# Swaps in a minibinder against a YfiR family protein

The target is a YfiR family protein from Rhodocyclales.

Target sequence: MSFFRLLTLLCAFLLSGLPGRPVLAADLGVQTGRTLAGIIGYARWPVEPSYFRLCTAGYLAYLPGNGASLAPLLDRKLLIRDVTDLSAGWENGCDIIYMGALPLALQRQVIKMASGRPLLSVTEGDLECTAGSMFCLHAVDGEIGLLANLDAISRGSVRISPKVLQLVRRRQETSSEKSSPGARAQPRQVAP

Starting binder: DDEEDEEFELFLLFYRFVKENYGDVLPPNADEIFIRIFEELEDSDDDDDESPIEFFVRRFQQYSPGVKKEDLEEEFKEWLRENR

Co-folded model of the target and the binder:
């Protein structure tokens, strides 16, 4: 038996024995980047920016590395600014506000300051999506899920294509075992 | 396409109308219910005589049967004249 054949068998065995494959646990940053790129791709600003200004606030659990997973997916340059002072003036330099772990009262303040401006708002710190952000992210079993706040979307100057709803359905299907594994059309779910 | 975008804009206005005027009767998962209603409209064949407004009103009343059925469509149309 040649050393190469023995080495090939050992590599195959070692690879098959690795627990916790990265595909399941990893890369919330990659999933978040893809989700944000999708949302941005379905968003229309009243005046389209020549480059995107992403403002961030609070600790970003789902978007580490200062948006490294997002920037390559966009059709425009991405400039990222961490907003450390939310008291005034920050909103004029943003096209997108992404909020991390902030108290809900502070998130409501941020949304109030953004009111009337063409800002796309996303948060990872509002599990029920009630503090006024247009979109909310949550992690369930290593998967990023997306919630849409229809009231916030309806009131914003950034217009959202209905195609964004494909991201909501696809993420829910991926993150939880459904009775429908995706081989059929999306069933209508009549709530109570 | 332009029809889907127009229907979605109308849907968002209907959602806002319901939240403002019937918010107290909405379940906690109302946003998910409304998204399903819009998706049902988009997935339906164009075999009905029903307008998007009629569709939204009918489906909302199926989720919230305590709301007056015949007045709701007219209330929304009146609200639209003031809120577009």
């Amino acid at each position: 038996m040649s050393f190469f054949r023995l080495l090939t068998l050992l590599c195959a065995f070692l690879l098959s024995g690795l627990p916790g494959r990265p595909v399941l646990a990893a890369d919330l940053g990659v999933q978040t980047g893809r989700t944000l790129a999708g949302i941005i791709g379905y968003a229309r600003w009243p005046v389209e920016p020549s480059y995107f200004r992403l403002c961030t606030a609070g600790y970003l659990a789902y978007l580490p590395g200062n948006g490294a997973s997002l920037a390559p997916l966009l059709d425009r340059k991405l400039l990222i600014r961490d907003v450390t002072d939310l008291s005034a003036g920050w909103e004029n330099g943003c096209d997108i506000i992404y909020m991390g772990a902030l108290p809900l009262a502070l998130q409501r303040q941020v949304i109030k300051m953004a009111s009337g401006r063409p800002l796309l708002s996303v948060t990872e710190g509002d599990l029920e999506c009630t503090a006024g952000s247009m979109f909310c992210l949550h992690a369930v079993d290593g998967e990023i899920g997306l919630l849409a706040n229809l009231d916030a979307i309806s009131r914003g100057s950034v217009r959202i294509s209905p195609k964004v709803l494909q991201l909501v359905r696809r993420r829910q299907e991926t993150s939880s075992e459904k009775s429908s594994p995706g081989a059929r059309a999306q069933p209508r779910q009549v709530a109570p | 396409d332009d029809e889907e975008d127009e229907e979605f804009e109308l849907f968002l206005l209907f959602y806002r109308f319901v939240k403002e005027n019937y918010g107290d009767v909405l379940p906690p998962n109302a946003d998910e219910i409304f998204i399903r209603i819009f998706e049902e409209l988009e997935d339906s064949d164009d075999d009905d005589d029903e307008s998007p407004i009629e569709f939204f009103v009918r489906r909302f009343q199926q989720y919230s049967p305590g709301v007056k059925k015949e007045d709701l469509e007219e209330e929304f149309k009146e609200w639209l004249r003031e809120n577009r």

All structures and binding outcomes here are computed predictions, and none has been measured.

## R16A and I35F

With R16A and I35F, predicted binding is much weaker than for the starting design, our incumbent. Binder R16 originally lies against target R155, a like charge, while I35 packs on target L150 and L165. The variant cannot be placed reliably on the target. Removing a repulsion should help, so I suspect the bulkier ring at 35, though the swaps are not separated.

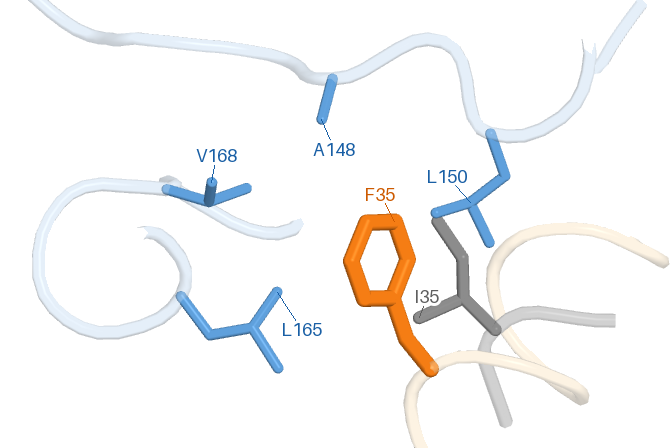
I35F beside target A148, L150, L165 and V168, with the old side chain gray, the new one orange and target residues blue. Here and below, any dashes link polar atoms that lie close in one sampled model; the text goes by what most predictions agree on, which may be fewer bonds.

## L12Y and E20W

The L12Y and E20W variant underperforms in silico. Binder L12 rests on target L150, I153 and S154. In a different pose, tyrosine gives up L150, reaches P162 and hydrogen-bonds to the I160 backbone. W20 forfeits the salt bridge to target R155 and finds no lasting partner. The new contacts apparently do not repay those losses.

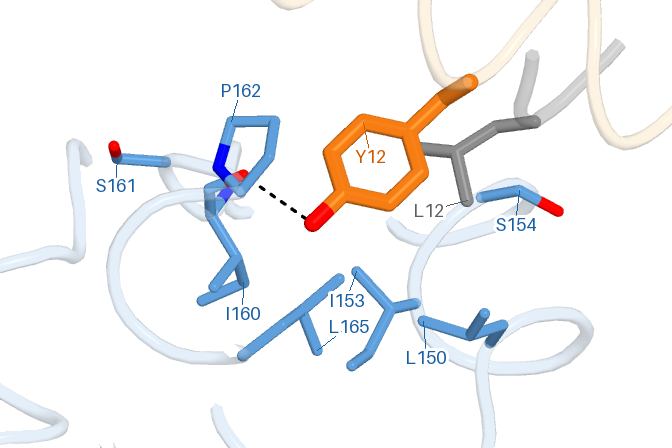
L12Y with target L150, I153, S154, I160 and P162.

## D1N, L12V and E39K

Combining D1N, L12V and E39K brings a large predicted loss, and no dependable pose emerges. Binder D1 only grazes target K163, so the other swaps are likelier causes. Valine may be too short to fill leucine's place, and lysine at 39 replaces a salt-bridge partner of target R169 with a like charge.

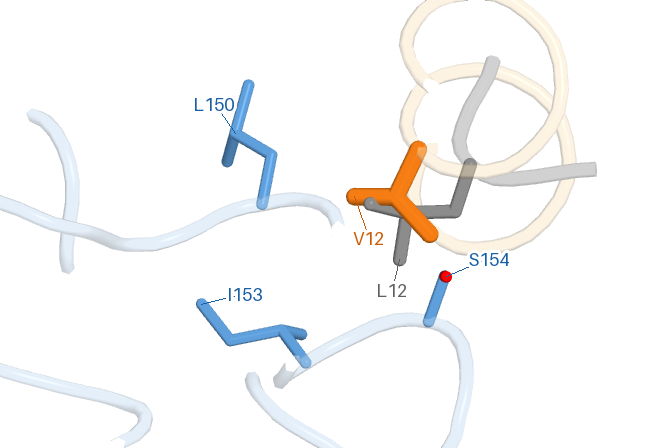
L12V with target L150, I153 and S154.

## F11W and R36E

For F11W with R36E, the predicted effect is negative. Binder position 36 has no persistent target contact either way. Tryptophan loses the contact F11 makes with target L150, and as the pose shifts, binder I35 leaves L150 too, while F8 picks up target L165. The larger ring may disturb the packing around L150.

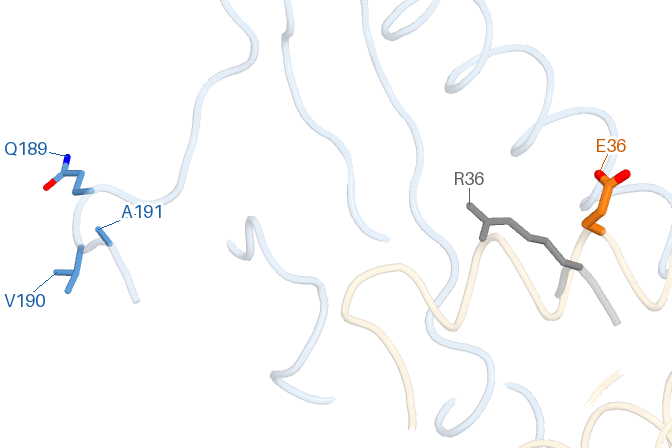
R36E with target Q189, V190 and A191.

## D1G and F11I

D1G with F11I leaves predicted binding about the same. Glycine, like aspartate, only brushes target K163. I11 loses target L150, but a shifted pose lets binder K19 form a salt bridge with target D151. Either these changes offset each other or the F11 contact is worth little. The starting design remains the incumbent.

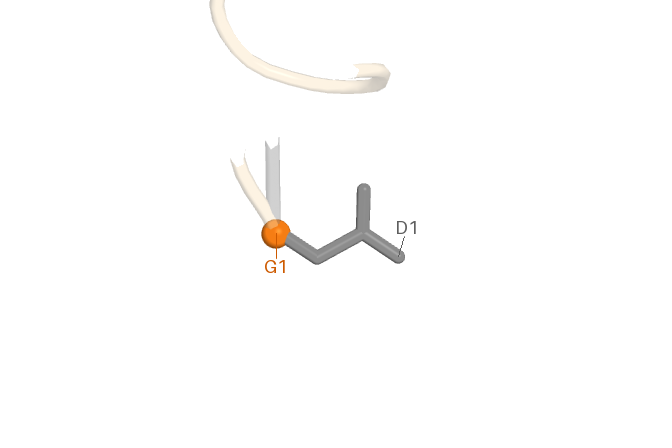
D1G, with no target residue near enough to draw.

## D31N and E42M

D31N with E42M is superior by the score, and both swaps carry forward in a new incumbent. Binder N31 keeps the packing on target L150 and adds hydrogen bonds to the backbone of A148 and L150. An amide can donate a hydrogen bond where a carboxylate cannot, which plausibly suits this stretch of backbone. Position 42 makes no stable contact before or after, while the adjusted pose brings binder K19 against target D151. The contacts point to N31, without isolating it.

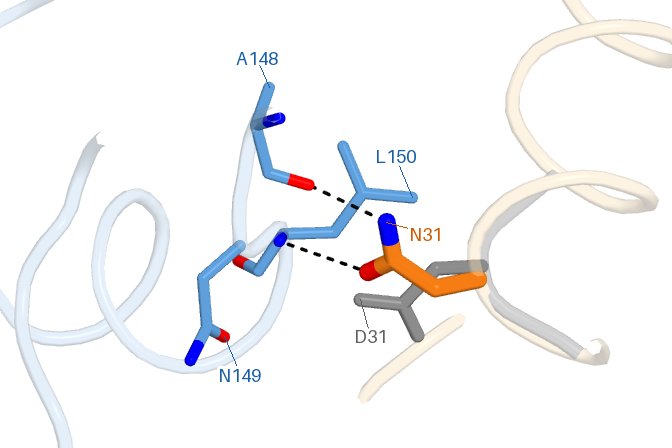
D31N with target A148, N149 and L150.

## D5H and F11S

The predicted effect of D5H and F11S is roughly neutral, so neither is kept. Histidine settles onto target S161 and P162, which D5 merely skims. Serine abandons target L150, and binder F34 takes up a contact there. Meanwhile, binder L12 loses target I153 and N31 loses its hydrogen bond to L150. Again, the ring at 11 looks dispensable.

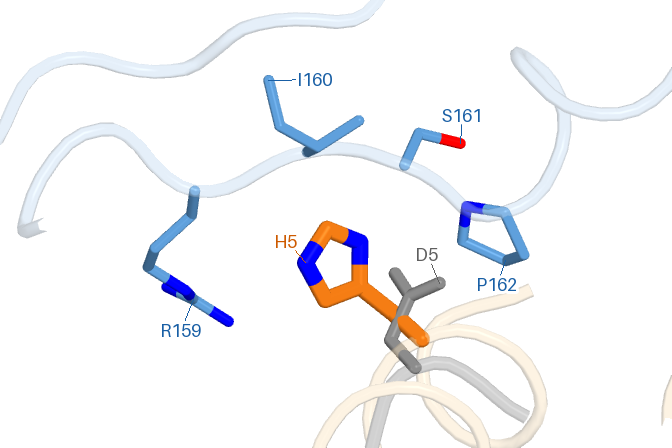
D5H with target R159, I160, S161 and P162.

## F8Y and Y15R

Predicted binding is far weaker with F8Y and Y15R, and the model finds no convincing pose. In the incumbent, binder F8 lies on target I160, S161 and P162, and Y15 covers L150 and D151. Arginine might pair with D151, but it would replace a broad aromatic surface over L150. The hydroxyl added at 8 may also be hard to accommodate.

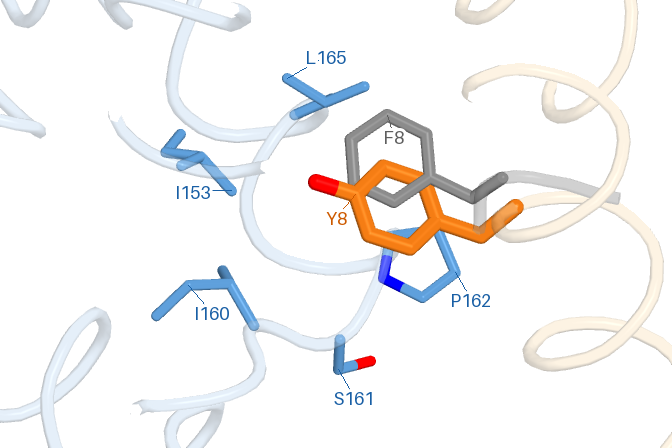
F8Y with target I153, I160, S161, P162 and L165.

## E9Q, R16K and N31D

E9Q, R16K and the reversion N31D together are markedly inferior by the score. Binder Q9 still touches target R159 but cannot make the salt bridge. K16 hardly reaches target S154, where arginine packs. D31 loses both backbone hydrogen bonds, to target A148 and L150. All three contacts deteriorate, so the cost cannot be assigned to one.

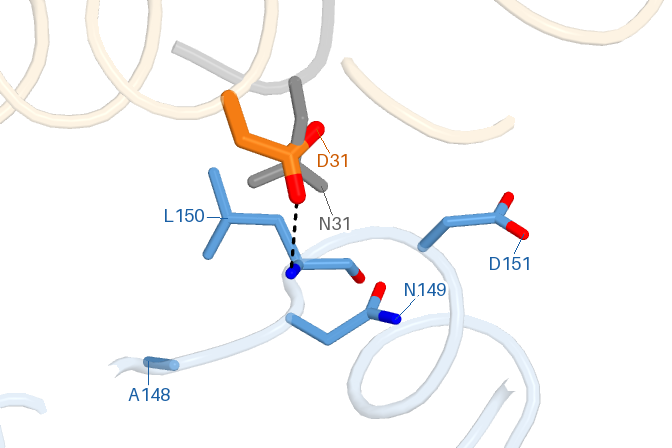
N31D with target A148, N149, L150 and D151.

## F8Y and F38Y

The pair F8Y and F38Y gives a large predicted loss. Binder Y38 keeps target P162 and L165, and Y8 keeps S161 and P162 but loses I160. Binder L12 also slips off target I153. Neither hydroxyl gains a hydrogen bond to the target, so I infer that this largely nonpolar surface prefers plain phenyl rings.

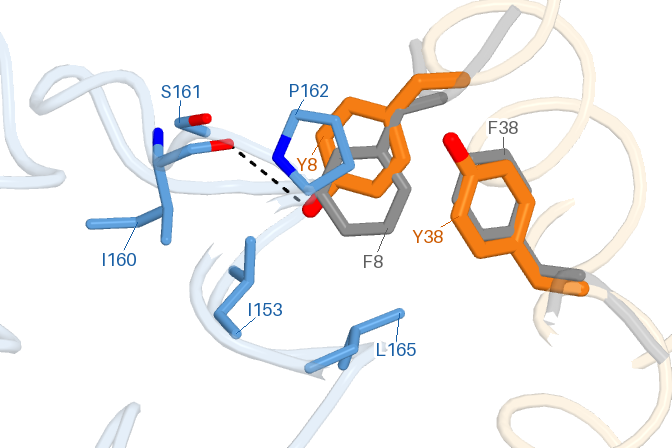
F8Y and F38Y with target I153, I160, S161, P162 and L165.

## D1Q, F8L and F11L

The variant carrying D1Q, F8L and F11L underperforms badly in silico. Binder Q1 stays marginal, L8 trades target I160 and S161 for K163 while keeping P162, and L11 loses L150. As the pose moves, binder L12 leaves target L150, I153 and S154 for P162. A salt bridge from binder D5 to target K163 and packing of F34 on L150 do not compensate. Since other variants tolerate smaller residues at 11, F8L is the main suspect.

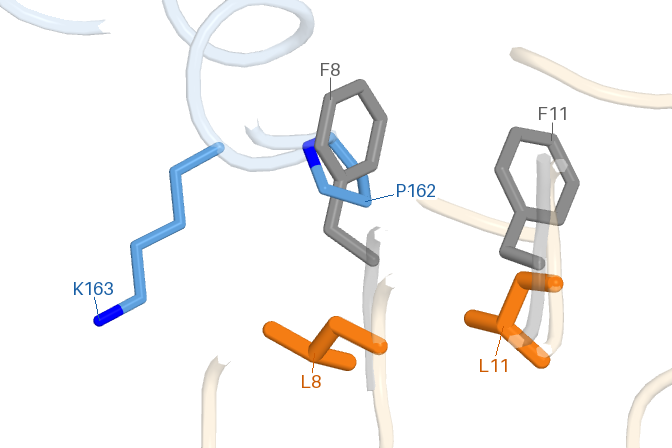
F8L and F11L with target P162 and K163, the old binder superimposed on the new pose.

## E4L and F34I

With E4L and F34I, the predicted effect is strongly negative. Binder L4 packs on target P162 as glutamate does, but removes a negative charge near K163. I34 contacts target L150 more fully than phenylalanine, while binder F11 and N31 lose their packing there. Rearrangement around L150 may contribute, though the contacts hardly explain so large a drop.

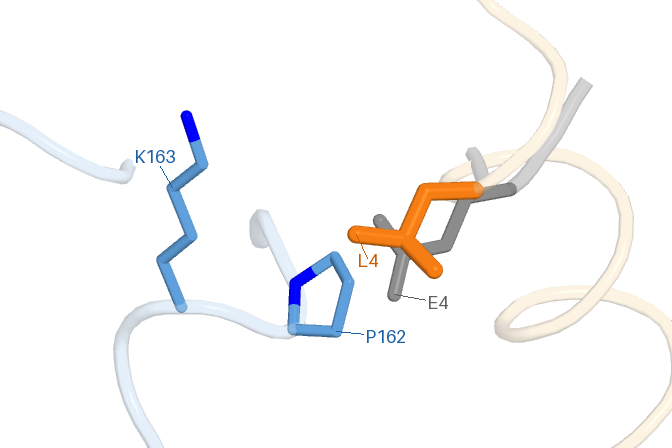
E4L with target P162 and K163.

## F34L and I35F

F34L with I35F makes predicted binding much weaker, leaving no trustworthy pose. Binder F34 has only a glancing contact with target L150, whereas I35 packs on both L150 and L165. Both variants containing I35F lose the pose, which suggests that a ring does not fit here, although each includes another swap.

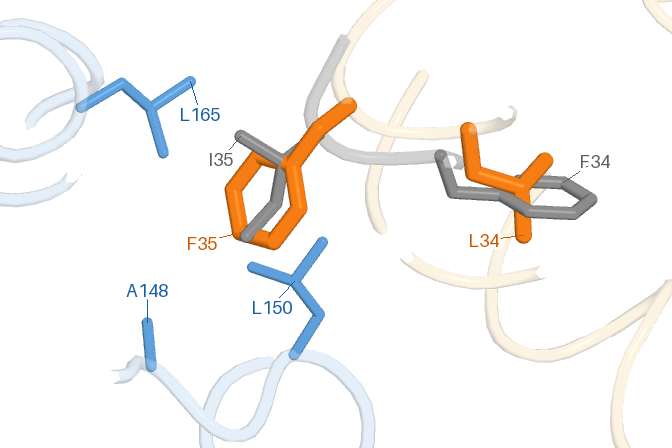
I35F and F34L with target A148, L150 and L165.

## E32Q, E39L and K69A

E32Q, E39L and K69A yield a predicted gain, and all three enter the new incumbent. Binder Q32 hydrogen-bonds to target Q172, which glutamate only grazes. L39 surrenders the salt bridge to target R169 but packs on L165, Q166 and R169, while binder D43 supplies a counter-charge for the arginine. Position 69 stays off the interface.

The pose shifts, bringing binder F8 onto target L165 and M42 onto P162, at the cost of N31's packing on L150. Broader nonpolar coverage and the new hydrogen bond probably both help.

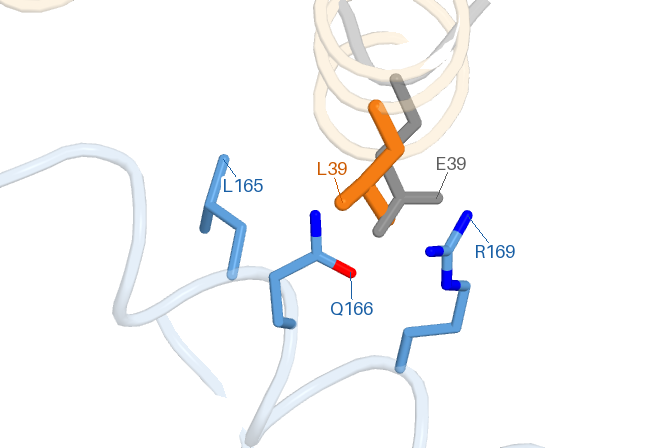
E39L with target L165, Q166 and R169.

## D43E and K68D

Predicted binding is essentially unchanged by D43E and K68D, and the incumbent stays. Either acid at binder position 43 forms the salt bridge with target R169, so the extra methylene seems immaterial. Position 68, in a loop, has no regular target contact with either charge.

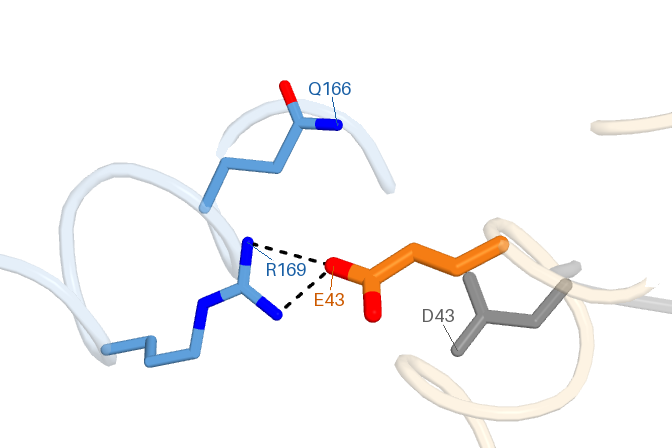
D43E with target Q166 and R169.

## F56L and V67F

F56L with V67F is far inferior by the score. Neither binder position holds a target contact before or after. Elsewhere, binder L12 loses target L150 and M42 loses P162, while R16 and N31 regain packing on S154 and L150, respectively. These swaps may alter the binder's own core and so its binding face, but the contacts alone do not account for the size of the loss.

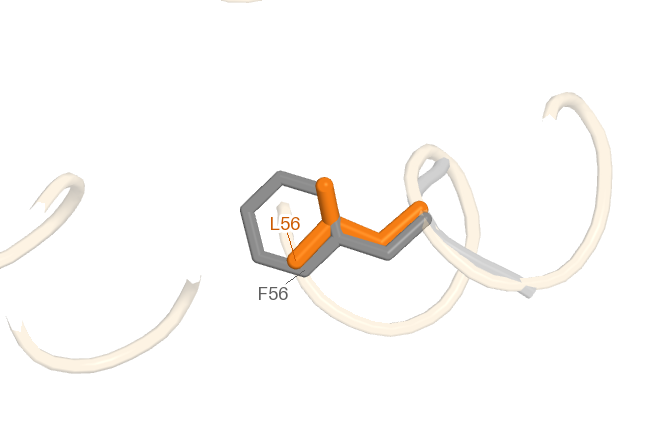
F56L, with the old binder superimposed on the new pose and no target residue near enough to draw.

## D43E and Y63R

Pairing D43E with Y63R produces a predicted loss. Binder E43 retains the salt bridge to target R169, and position 63 never engages the target. Because D43E is tolerated alongside K68D, Y63R is the likelier cause, perhaps through the binder's fold. The interface contacts offer no explanation.

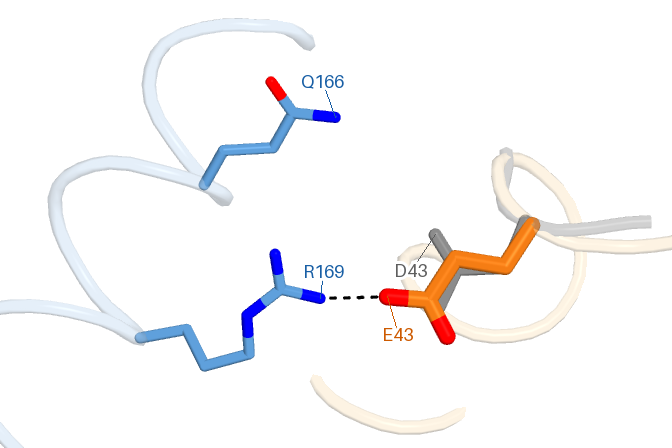
D43E with target Q166 and R169.

## The resulting design and what the target favors

The best design carries D31N, E32Q, E39L, E42M and K69A. It outperforms the start in silico, with a confidently predicted interface.

Final binder: DDEEDEEFELFLLFYRFVKENYGDVLPPNANQIFIRIFLELMDSDDDDDESPIEFFVRRFQQYSPGVKAEDLEEEFKEWLRENR

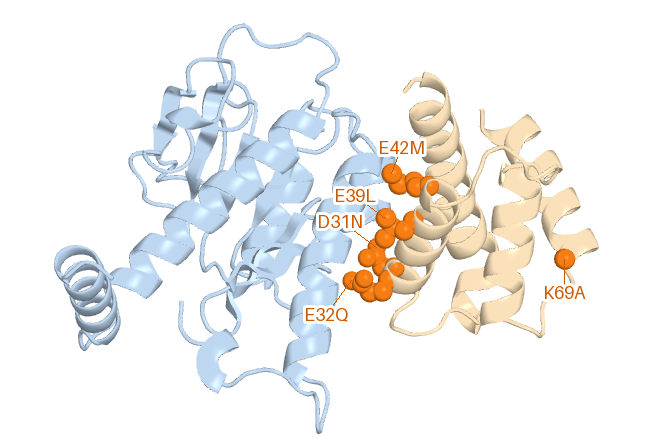
The whole final complex, target pale blue and binder pale orange, with side chains that differ from the start as orange spheres.

The predictions favor a closely fitted nonpolar face, from the binder's first two helices, over target L150, I153, P162 and L165. They prefer phenylalanine at binder positions 8 and 38, leucine at 12 and 39, and isoleucine at 35, with Y15 covering target L150 and M42 on P162. Position 11 appears to tolerate smaller side chains.

Around that face, they favor amides at binder positions 31 and 32, hydrogen-bonding to the target's A148 and L150 backbone and to Q172. Charges are mostly complementary: binder E4, E9 and an acid at 43 meet target K163, R159 and R169, and binder K19 meets target D151. Binder R16 hydrogen-bonds to the target S154 backbone despite the nearby R155.

With the caveat that every swap comes in combination, the predictions argue against hydroxyls on the rings at 8 and 38, resizing 8 or 12, a ring at 35, and a positive charge at 15 or 39. They also favor leaving binder F34, F56, Y63 and V67 alone, even though these make little or no contact with the target.